Client: The target is human FDXACB1, ferredoxin-fold anticodon-binding domain-containing protein 1, and the binder is an antibody Fv.

Target sequence: LYPPCYVHDVSFWIDQKKGFDELEFHTVARAVSQDTIISIQFLSRFQHPKTQQVSLCYRLTYQTCDKALTQQQVASMQSQFRKEIQQHLYVIPR

Starting antibody: VH: QVQLVQSGAEVKKPGATVKISCKVSGYTFDDYYMHWVQQAPGKGLEWMGRVDPEDGMTKYDPKFQGRVTITADTSTDTAYMELSSLRSEDTAVYYCARDYYPDIGMWEYFDYWGQGTLVTVSS VL: DIVMTQSPDSLAVSLGERATINCKSSNSVLYHASNKNYLAWYQQKPGQPPKLLIYYASTRESGVPDRFSGSGSGTDFTLTISSLQAEDVAVYYCQQYYGHPTFGQGTKLEQL

The two are predicted to dock like this:
């Protein structure tokens, strides 16, 4: 009776010179998923000890209240989201 | 000693174009975004846009999109803001401002400002 | 756009007394990846550019007197001047930089 809830993490290297726009990150998530991503939680920051590059990791929760999502539909949304953040936010998905 | 020195006051007619310069010294120009901020008489501060001097990439506030062009010339360490199709409500002091080098954000606070350039638009 | 609203629009405070200026944002300005509130305060005197006072909501810029302090988190922020001095008469602006920069409308602080 309850719609399934899917959790996927996304991590990516940022461009510290260009910066990471967290507000735009949320905006892209809502747009790509048509609001199916209902929460976004920051998990971690990692700085590579040799290159000094910084990566960020966020947890995305996918759920709808009016139709069932499948694992494949969510995987497709996650894949598109990774592509869109690379195009719009100067990040390199890991 | 960081300094941002702007060009002098301008008087323009409606429909004209103004171009203001901001010459920097005391830091590596290419390493920081340069922003422009409008302050109409007796009014608050409104962000107009920014340029990355390294590659010329810009972002503009939608209020000014289409009329503003922000550029940087790294050979002279000078940023420019050009505002076209001037209207009387564009009468304002215009500031250049350097952001602080961001750790991970795209936007930062402004640690150094130019002295301001008054542009008066009157018929 | 994140709308910044200051209150009051103006206030008058006697020398040596406490001044409090509030700033509210339409969206949280807590940048989670850095765990910092992307909120700054500026002082502007007539004929001068804004001067940075406080960044990350509560960190004083170098050279700013200890009587200036900032507090708050998320959407609600406060600038406090613990003991007003004559040179503190100015207009004060809050500014967020979580998204593209936007400023509050300003608060004029006068000597009573």
């Amino acid at each position: 009776l309850y719609p399934p809830c899917y959790v996927h993490d996304v991590s990516f290297w940022i461009d510290q010179k260009k910066g990471f726009d967290e507000l735009e990150f949320h905006t892209v998530a809502r747009a790509v998923s048509q609001d199916t991503i209902i929460s976004i939680q920051f998990l971690s920051r990692f700085q590579h000890p040799k290159t000094q590059q910084v990566s960020l990791c966020y947890r995305l929760t996918y759920q709808t209240c009016d139709k069932a999502l499948t694992q494949q539909q969510v995987a497709s949304m996650q894949s598109q989201f990774r592509k869109e953040i690379q195009q719009h936010l100067y990040v390199i998905p890991r | 000693q960081v300094q941002l020195v702007q060009s002098g006051a301008e008087v323009k007619k409606p429909g004209a174009t103004v171009k203001i310069s901001c010459k920097v010294s005391g830091y590596t120009f290419d390493d920081y975004y340069m922003h422009w901020v409008q302050q109409a008489p007796g009014k608050g501060l409104e962000w107009m846009g920014r340029v990355d001097p390294e590659d010329g990439m810009t972002k503009y506030d939608p209020k000014f999109q289409g009329r503003v062009t922000i550029t940087a010339d790294t050979s002279t360490d000078t940023a420019y803001m050009e505002l076209s199709s001037l209207r009387s409500e564009d009468t304002a002091v215009y500031y250049c401002a350097r952001d602080y080098y961001p750790d991970i954000g795209m936007w930062e606070y402004f640690d150094y400002w130019g002295q301001g350039t008054l542009v008066t638009v009157s018929s | 756009d994140i709308v910044m609203t200051q209150s009051p629009d103006s206030l008058a405070v006697s020398l040596g007394e406490r001044a409090t200026i509030n700033c509210k944002s339409s969206n949280s300005v807590l940048y989670h990846a850095s765990n910092k509130n992307y909120l700054a305060w500026y002082q502007q005197k007539p004929g001068q550019p804004p001067k940075l006072l406080i960044y990350y909501a509560s960190t004083r810029e170098s050279g700013v007197p200890d009587r200036f302090s900032g507090s708050g988190s998320g959407t609600d922020f406060t600038l406090t001047i613990s003991s007003l001095q004559a040179e503190d008469v100015a207009v004060y602006y809050c500014q967020q930089y979580y998204g593209h920069p936007t400023f509050g409308q300003g608060t004029k602080l006068e000597q009573l």

What does the site look like?

Consultant: It centres on a target loop running from Q16 to D21, which carries the lysines K17 and K18. Helix residues E22 and L23 follow, strands supply I14, F42, R45 and L56, and another loop adds Y90. Every structure and binding outcome here is computed, not measured.

HC and LC mark the antibody's heavy and light chains, each numbered sequentially, and residues without a prefix are the target's. At the start, acidic residues in CDR-H2 meet the lysines, CDR-H3 pairs with the backbone of F20, and the light chain gathers around E22.

Client: Can I order LC H32->K + LC A33->Q without worrying about losing binding?

Consultant: No, predicted binding drops, so the start remains the running best. Both original CDR-L1 residues hydrogen-bond to E22 through their backbones and rest against F42. LC K32 loses E22 and only grazes F42, while LC Q33 bonds to E22 and Y58 and still meets F42 and L56. The heavy chain also loses its salt bridge to R45 and its hydrogen bond to D21. Neither mutation can be blamed alone.

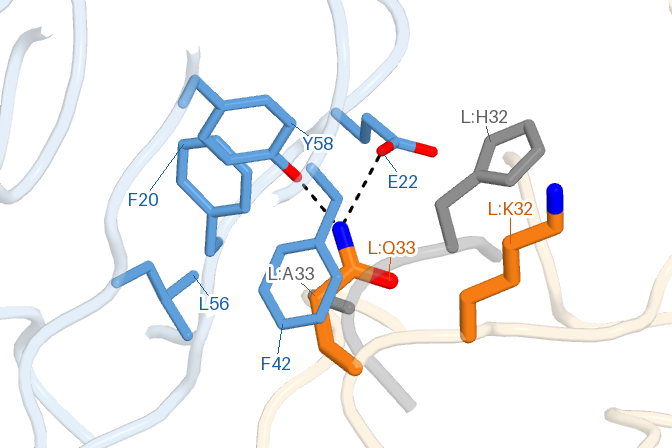
LC H32->K + LC A33->Q near F20, E22, F42, L56 and Y58, with old side chains gray, new ones orange and target residues blue. Only one of the repeated predictions is pictured each time, with dashes for its possible hydrogen bonds; the text follows the consensus of the predictions, so the two can differ.

Client: Could you help me understand how LC N27->E affects recognition of the target?

Consultant: Predicted recognition suffers badly, and the mutation is dropped. LC N27, in CDR-L1, only brushes L23, yet with glutamate the antibody cannot be placed reliably. A negative charge may be unwelcome near hydrophobic L23 and acidic E22, but that is an inference.

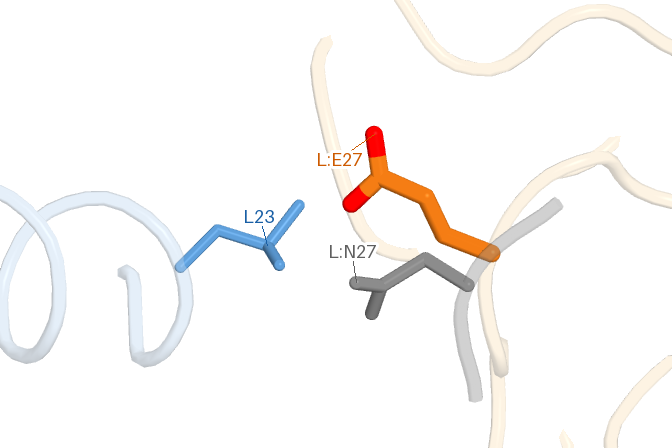
LC N27->E beside target L23.

Client: Does HC M106->Q + LC N27->M make the binder less effective?

Consultant: No, it is predicted to be about equally effective, and the running best stays. In CDR-H3, glutamine keeps the methionine's backbone bond to F20 and its contact with G19 and D21, trading packing against Y90 for F20. LC M27 settles against L23. Meanwhile, K17 gains a salt bridge to HC D31 and loses one to HC D52, so these shifts may offset one another.

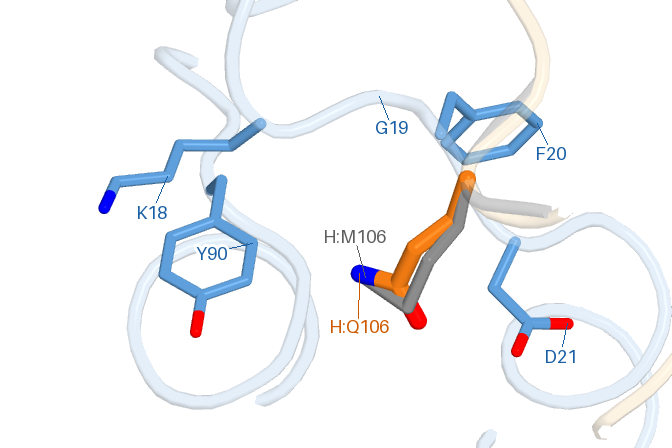
HC M106->Q among target K18, G19, F20, D21 and Y90.

Client: Can I order LC N27->Q + LC S34->D without sacrificing binding?

Consultant: Yes, binding is expected to improve, and this step gives the new running best. The contacts don't explain why. LC Q27 skims L23 as the asparagine does, and neither serine nor aspartate at LC 34, also in CDR-L1, holds a steady contact here. The credit belongs to the pair.

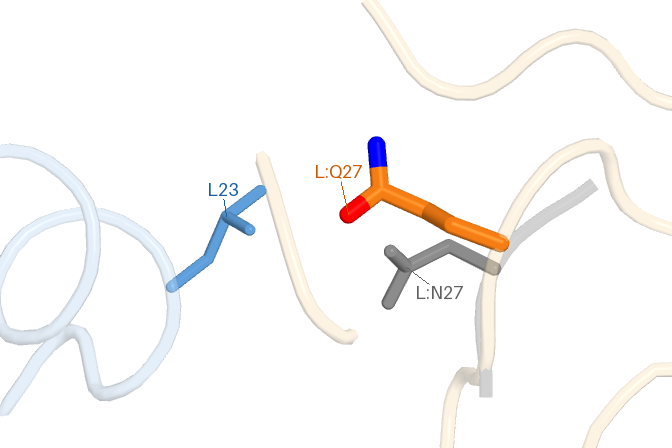
LC N27->Q beside target L23.

Client: I wonder what LC A33->M does to recognition.

Consultant: Predicted recognition falls sharply, so the alanine stays. That small residue fits against F42 and L56 while its backbone bonds to E22. With methionine, no dependable bound arrangement emerges, which suggests that a long side chain is hard to accommodate there.

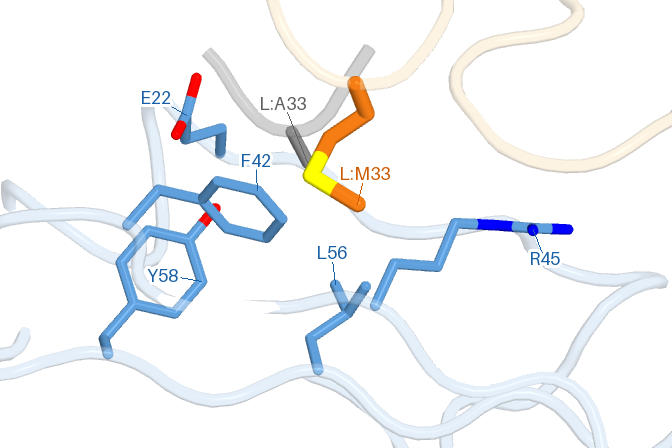
LC A33->M with target E22, F42, R45, L56 and Y58.

Client: Does LC A33->P render the binder less effective?

Consultant: No, it is predicted to be more effective, and proline joins the running best. Having no backbone NH, it gives up the bond to E22, but it keeps F42 and L56 and adds F20. LC Y31 also gains packing against F20, as does HC I104 against R45. The compact ring probably suits this hydrophobic patch and may steady the loop.

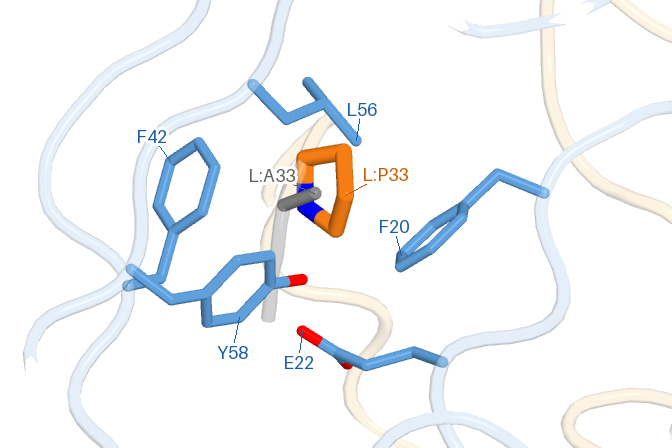
LC A33->P with target F20, E22, F42, L56 and Y58.

Client: Can I order HC M57->S and expect to keep binding?

Consultant: No, modelled binding drops, and the serine is not kept. The methionine, in CDR-H2, lightly touches K18 and Y90, whereas serine makes no lasting contact. HC Y101 picks up K17, but the bond from HC W107 to D21 goes, along with contacts to G19 and L23. The cost may therefore be indirect.

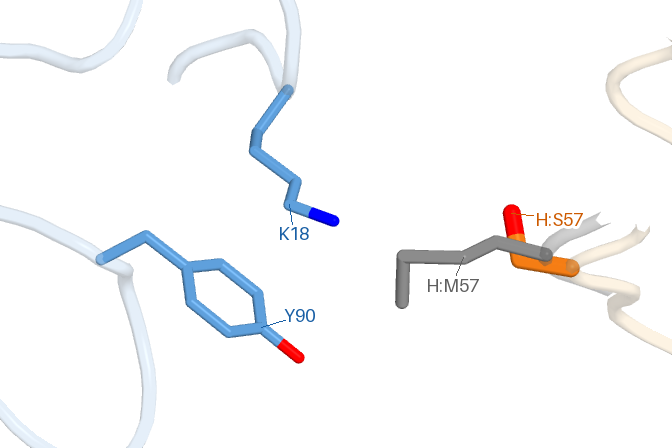
HC M57->S near target K18 and Y90.

Client: Could you explain the effect of HC W107->L on recognition?

Consultant: Recognition suffers greatly in the prediction, so tryptophan stays. This CDR-H3 residue hydrogen-bonds to D21, and the leucine variant has no trustworthy placement on the target. Leucine lacks both the indole NH and the broad ring, and either loss could matter.

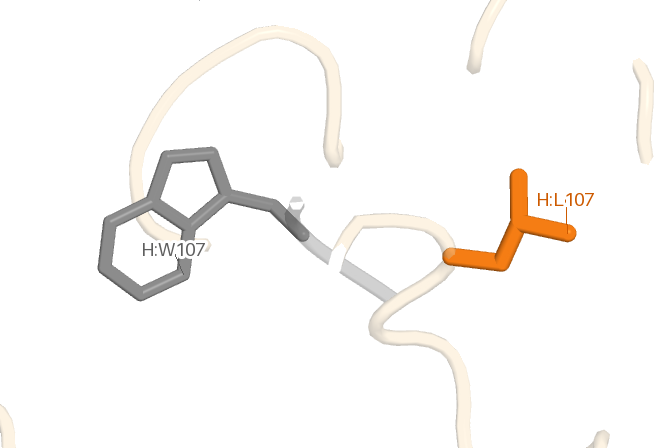
HC W107->L, with the old binder laid onto the new pose and no target residue close enough to draw.

Client: Does HC M57->E leave the binder less effective?

Consultant: No, it is computed to be about as effective, and the running best is unchanged. Glutamate turns the methionine's glancing contacts into a salt bridge with K18, plus a hydrogen bond and packing with Y90. The chemistry looks complementary, but added contacts need not bring a net gain.

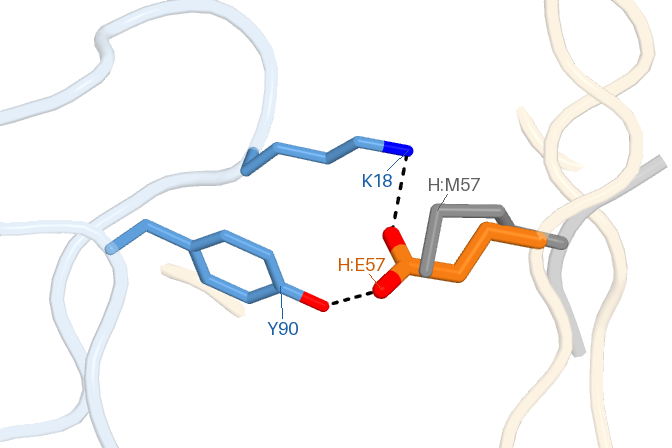
HC M57->E near target K18 and Y90.

Client: Can I order HC M57->D without worrying about binding?

Consultant: Yes, predicted binding improves slightly, and aspartate is carried forward. Like glutamate, it forms a salt bridge with K18 and a hydrogen bond with Y90. Its shorter side chain may give up less freedom in doing so, though the difference is small.

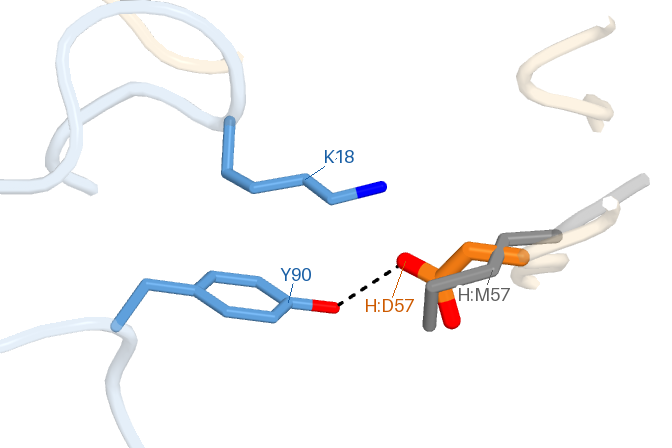
HC M57->D near target K18 and Y90.

Client: I wonder how HC E108->R affects recognition.

Consultant: Predicted recognition improves, making this the running best. The glutamate, in CDR-H3, has no stable target partner, and arginine only just reaches Q16 and K17. Elsewhere, HC Y33 gains a bond to the K18 backbone and HC I104 meets L56. Arginine is no natural partner for lysine, so the benefit may come from how the loop sits.

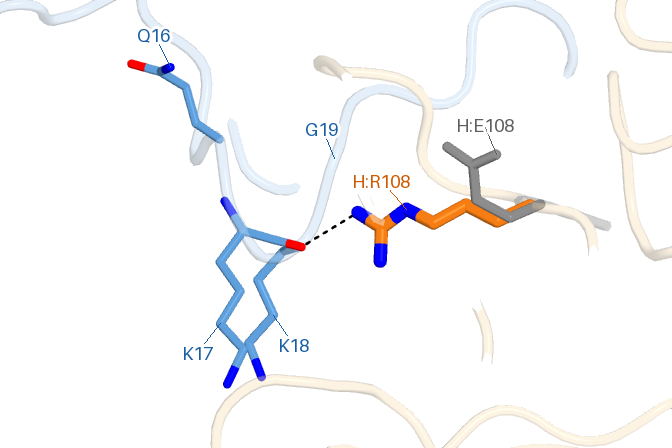
HC E108->R near target Q16, K17, K18 and G19.

Client: Does HC D57->I render the binder less effective?

Consultant: No, predicted binding is about equal, and aspartate stays. Isoleucine loses the salt bridge and hydrogen bond, merely brushing K18 and Y90. HC Y33 loses its K18 bond too, and HC I104 shifts from L56 to V54. This step suggests that charge at HC 57 contributes little.

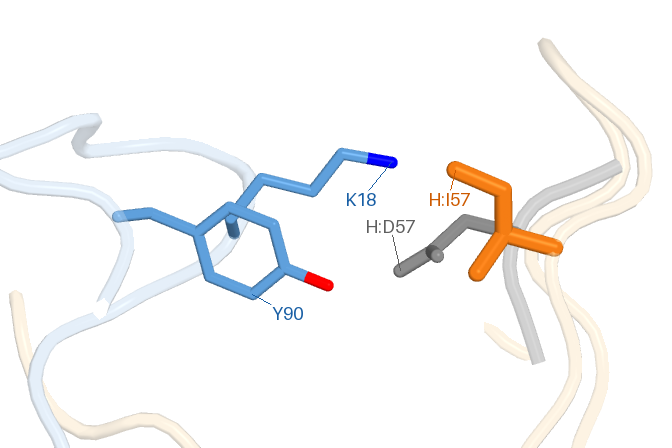
HC D57->I near target K18 and Y90.

Client: Can I order HC M106->K without losing binding?

Consultant: Yes, binding is expected to hold steady, though the running best keeps methionine. Lysine retains G19, D21 and the backbone bond to F20 but lets go of Y90. Hydrogen bonds from HC D30, HC Y33 and HC D57 also disappear. As with glutamine, the backbone seems to matter more here than the side chain.

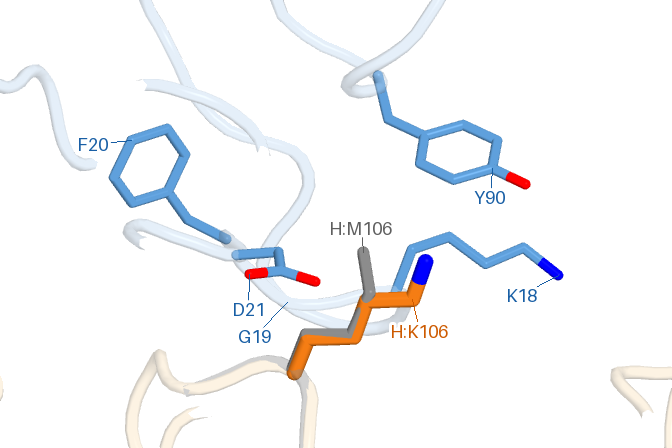
HC M106->K among target K18, G19, F20, D21 and Y90.

Client: Could you help me understand what LC Q27->I + LC D34->Y does to recognition?

Consultant: Modelled recognition looks essentially the same, so neither mutation is kept. Isoleucine lies more fully against L23 than glutamine does, and tyrosine grazes R45 as the aspartate does in the running best. HC D103 and HC I104 both lose contact with R45, which may cancel any gain at L23.

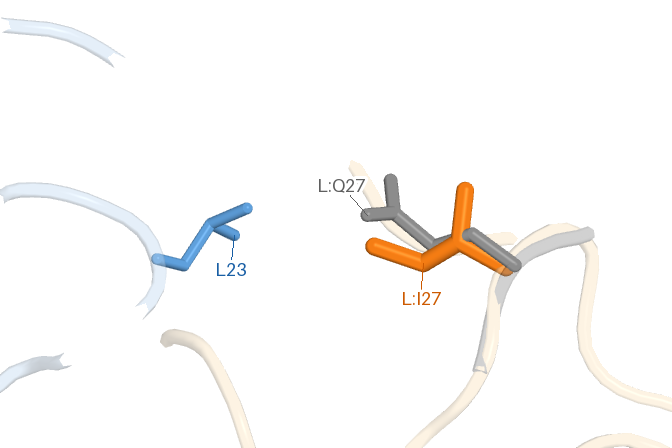
LC Q27->I beside target L23.

Client: Which design ranks highest overall?

Consultant: The one with HC M57->D + HC E108->R + LC N27->Q + LC A33->P + LC S34->D. It is predicted to bind far better than the start, and its interface is modelled with confidence.

Its sequence: VH: QVQLVQSGAEVKKPGATVKISCKVSGYTFDDYYMHWVQQAPGKGLEWMGRVDPEDGDTKYDPKFQGRVTITADTSTDTAYMELSSLRSEDTAVYYCARDYYPDIGMWRYFDYWGQGTLVTVSS VL: DIVMTQSPDSLAVSLGERATINCKSSQSVLYHPDNKNYLAWYQQKPGQPPKLLIYYASTRESGVPDRFSGSGSGTDFTLTISSLQAEDVAVYYCQQYYGHPTFGQGTKLEQL

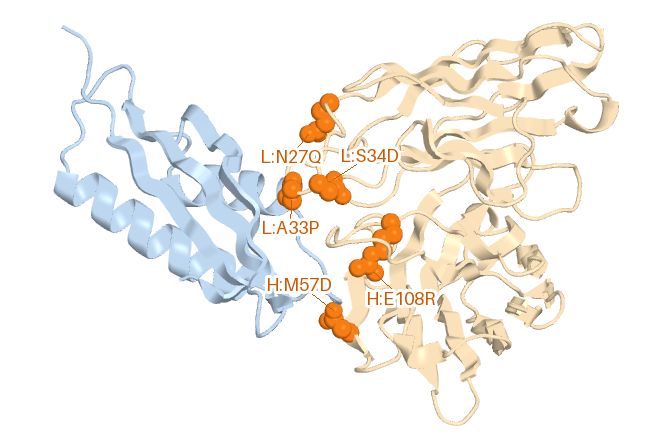
The whole final complex, with the target pale blue, the binder pale orange and side chains that differ from the start as orange spheres.

Client: So what does this target want from a binder?

Consultant: The predictions favor acidic side chains around K17 and K18, supplied by HC D52, HC E54 and HC D55, with HC D103 facing R45. HC I104 and HC M106 pair with the F20 backbone, while LC Y31, LC H32 and LC Y98 set their rings around E22. Most of these positions are never varied, so their importance is inferred from contacts.

Among the variants, the predictions favor tryptophan at HC 107 for D21, a compact proline at LC 33 against F20, F42 and L56, arginine at HC 108, and LC Q27 together with LC D34. Aspartate has a slight edge over methionine at HC 57, where glutamate and isoleucine are also tolerated, and HC 106 accepts other long side chains.

They argue against methionine at LC 33, glutamate at LC 27 and leucine at HC 107 most strongly, and also against serine at HC 57 and the pairing of LC K32 with LC Q33.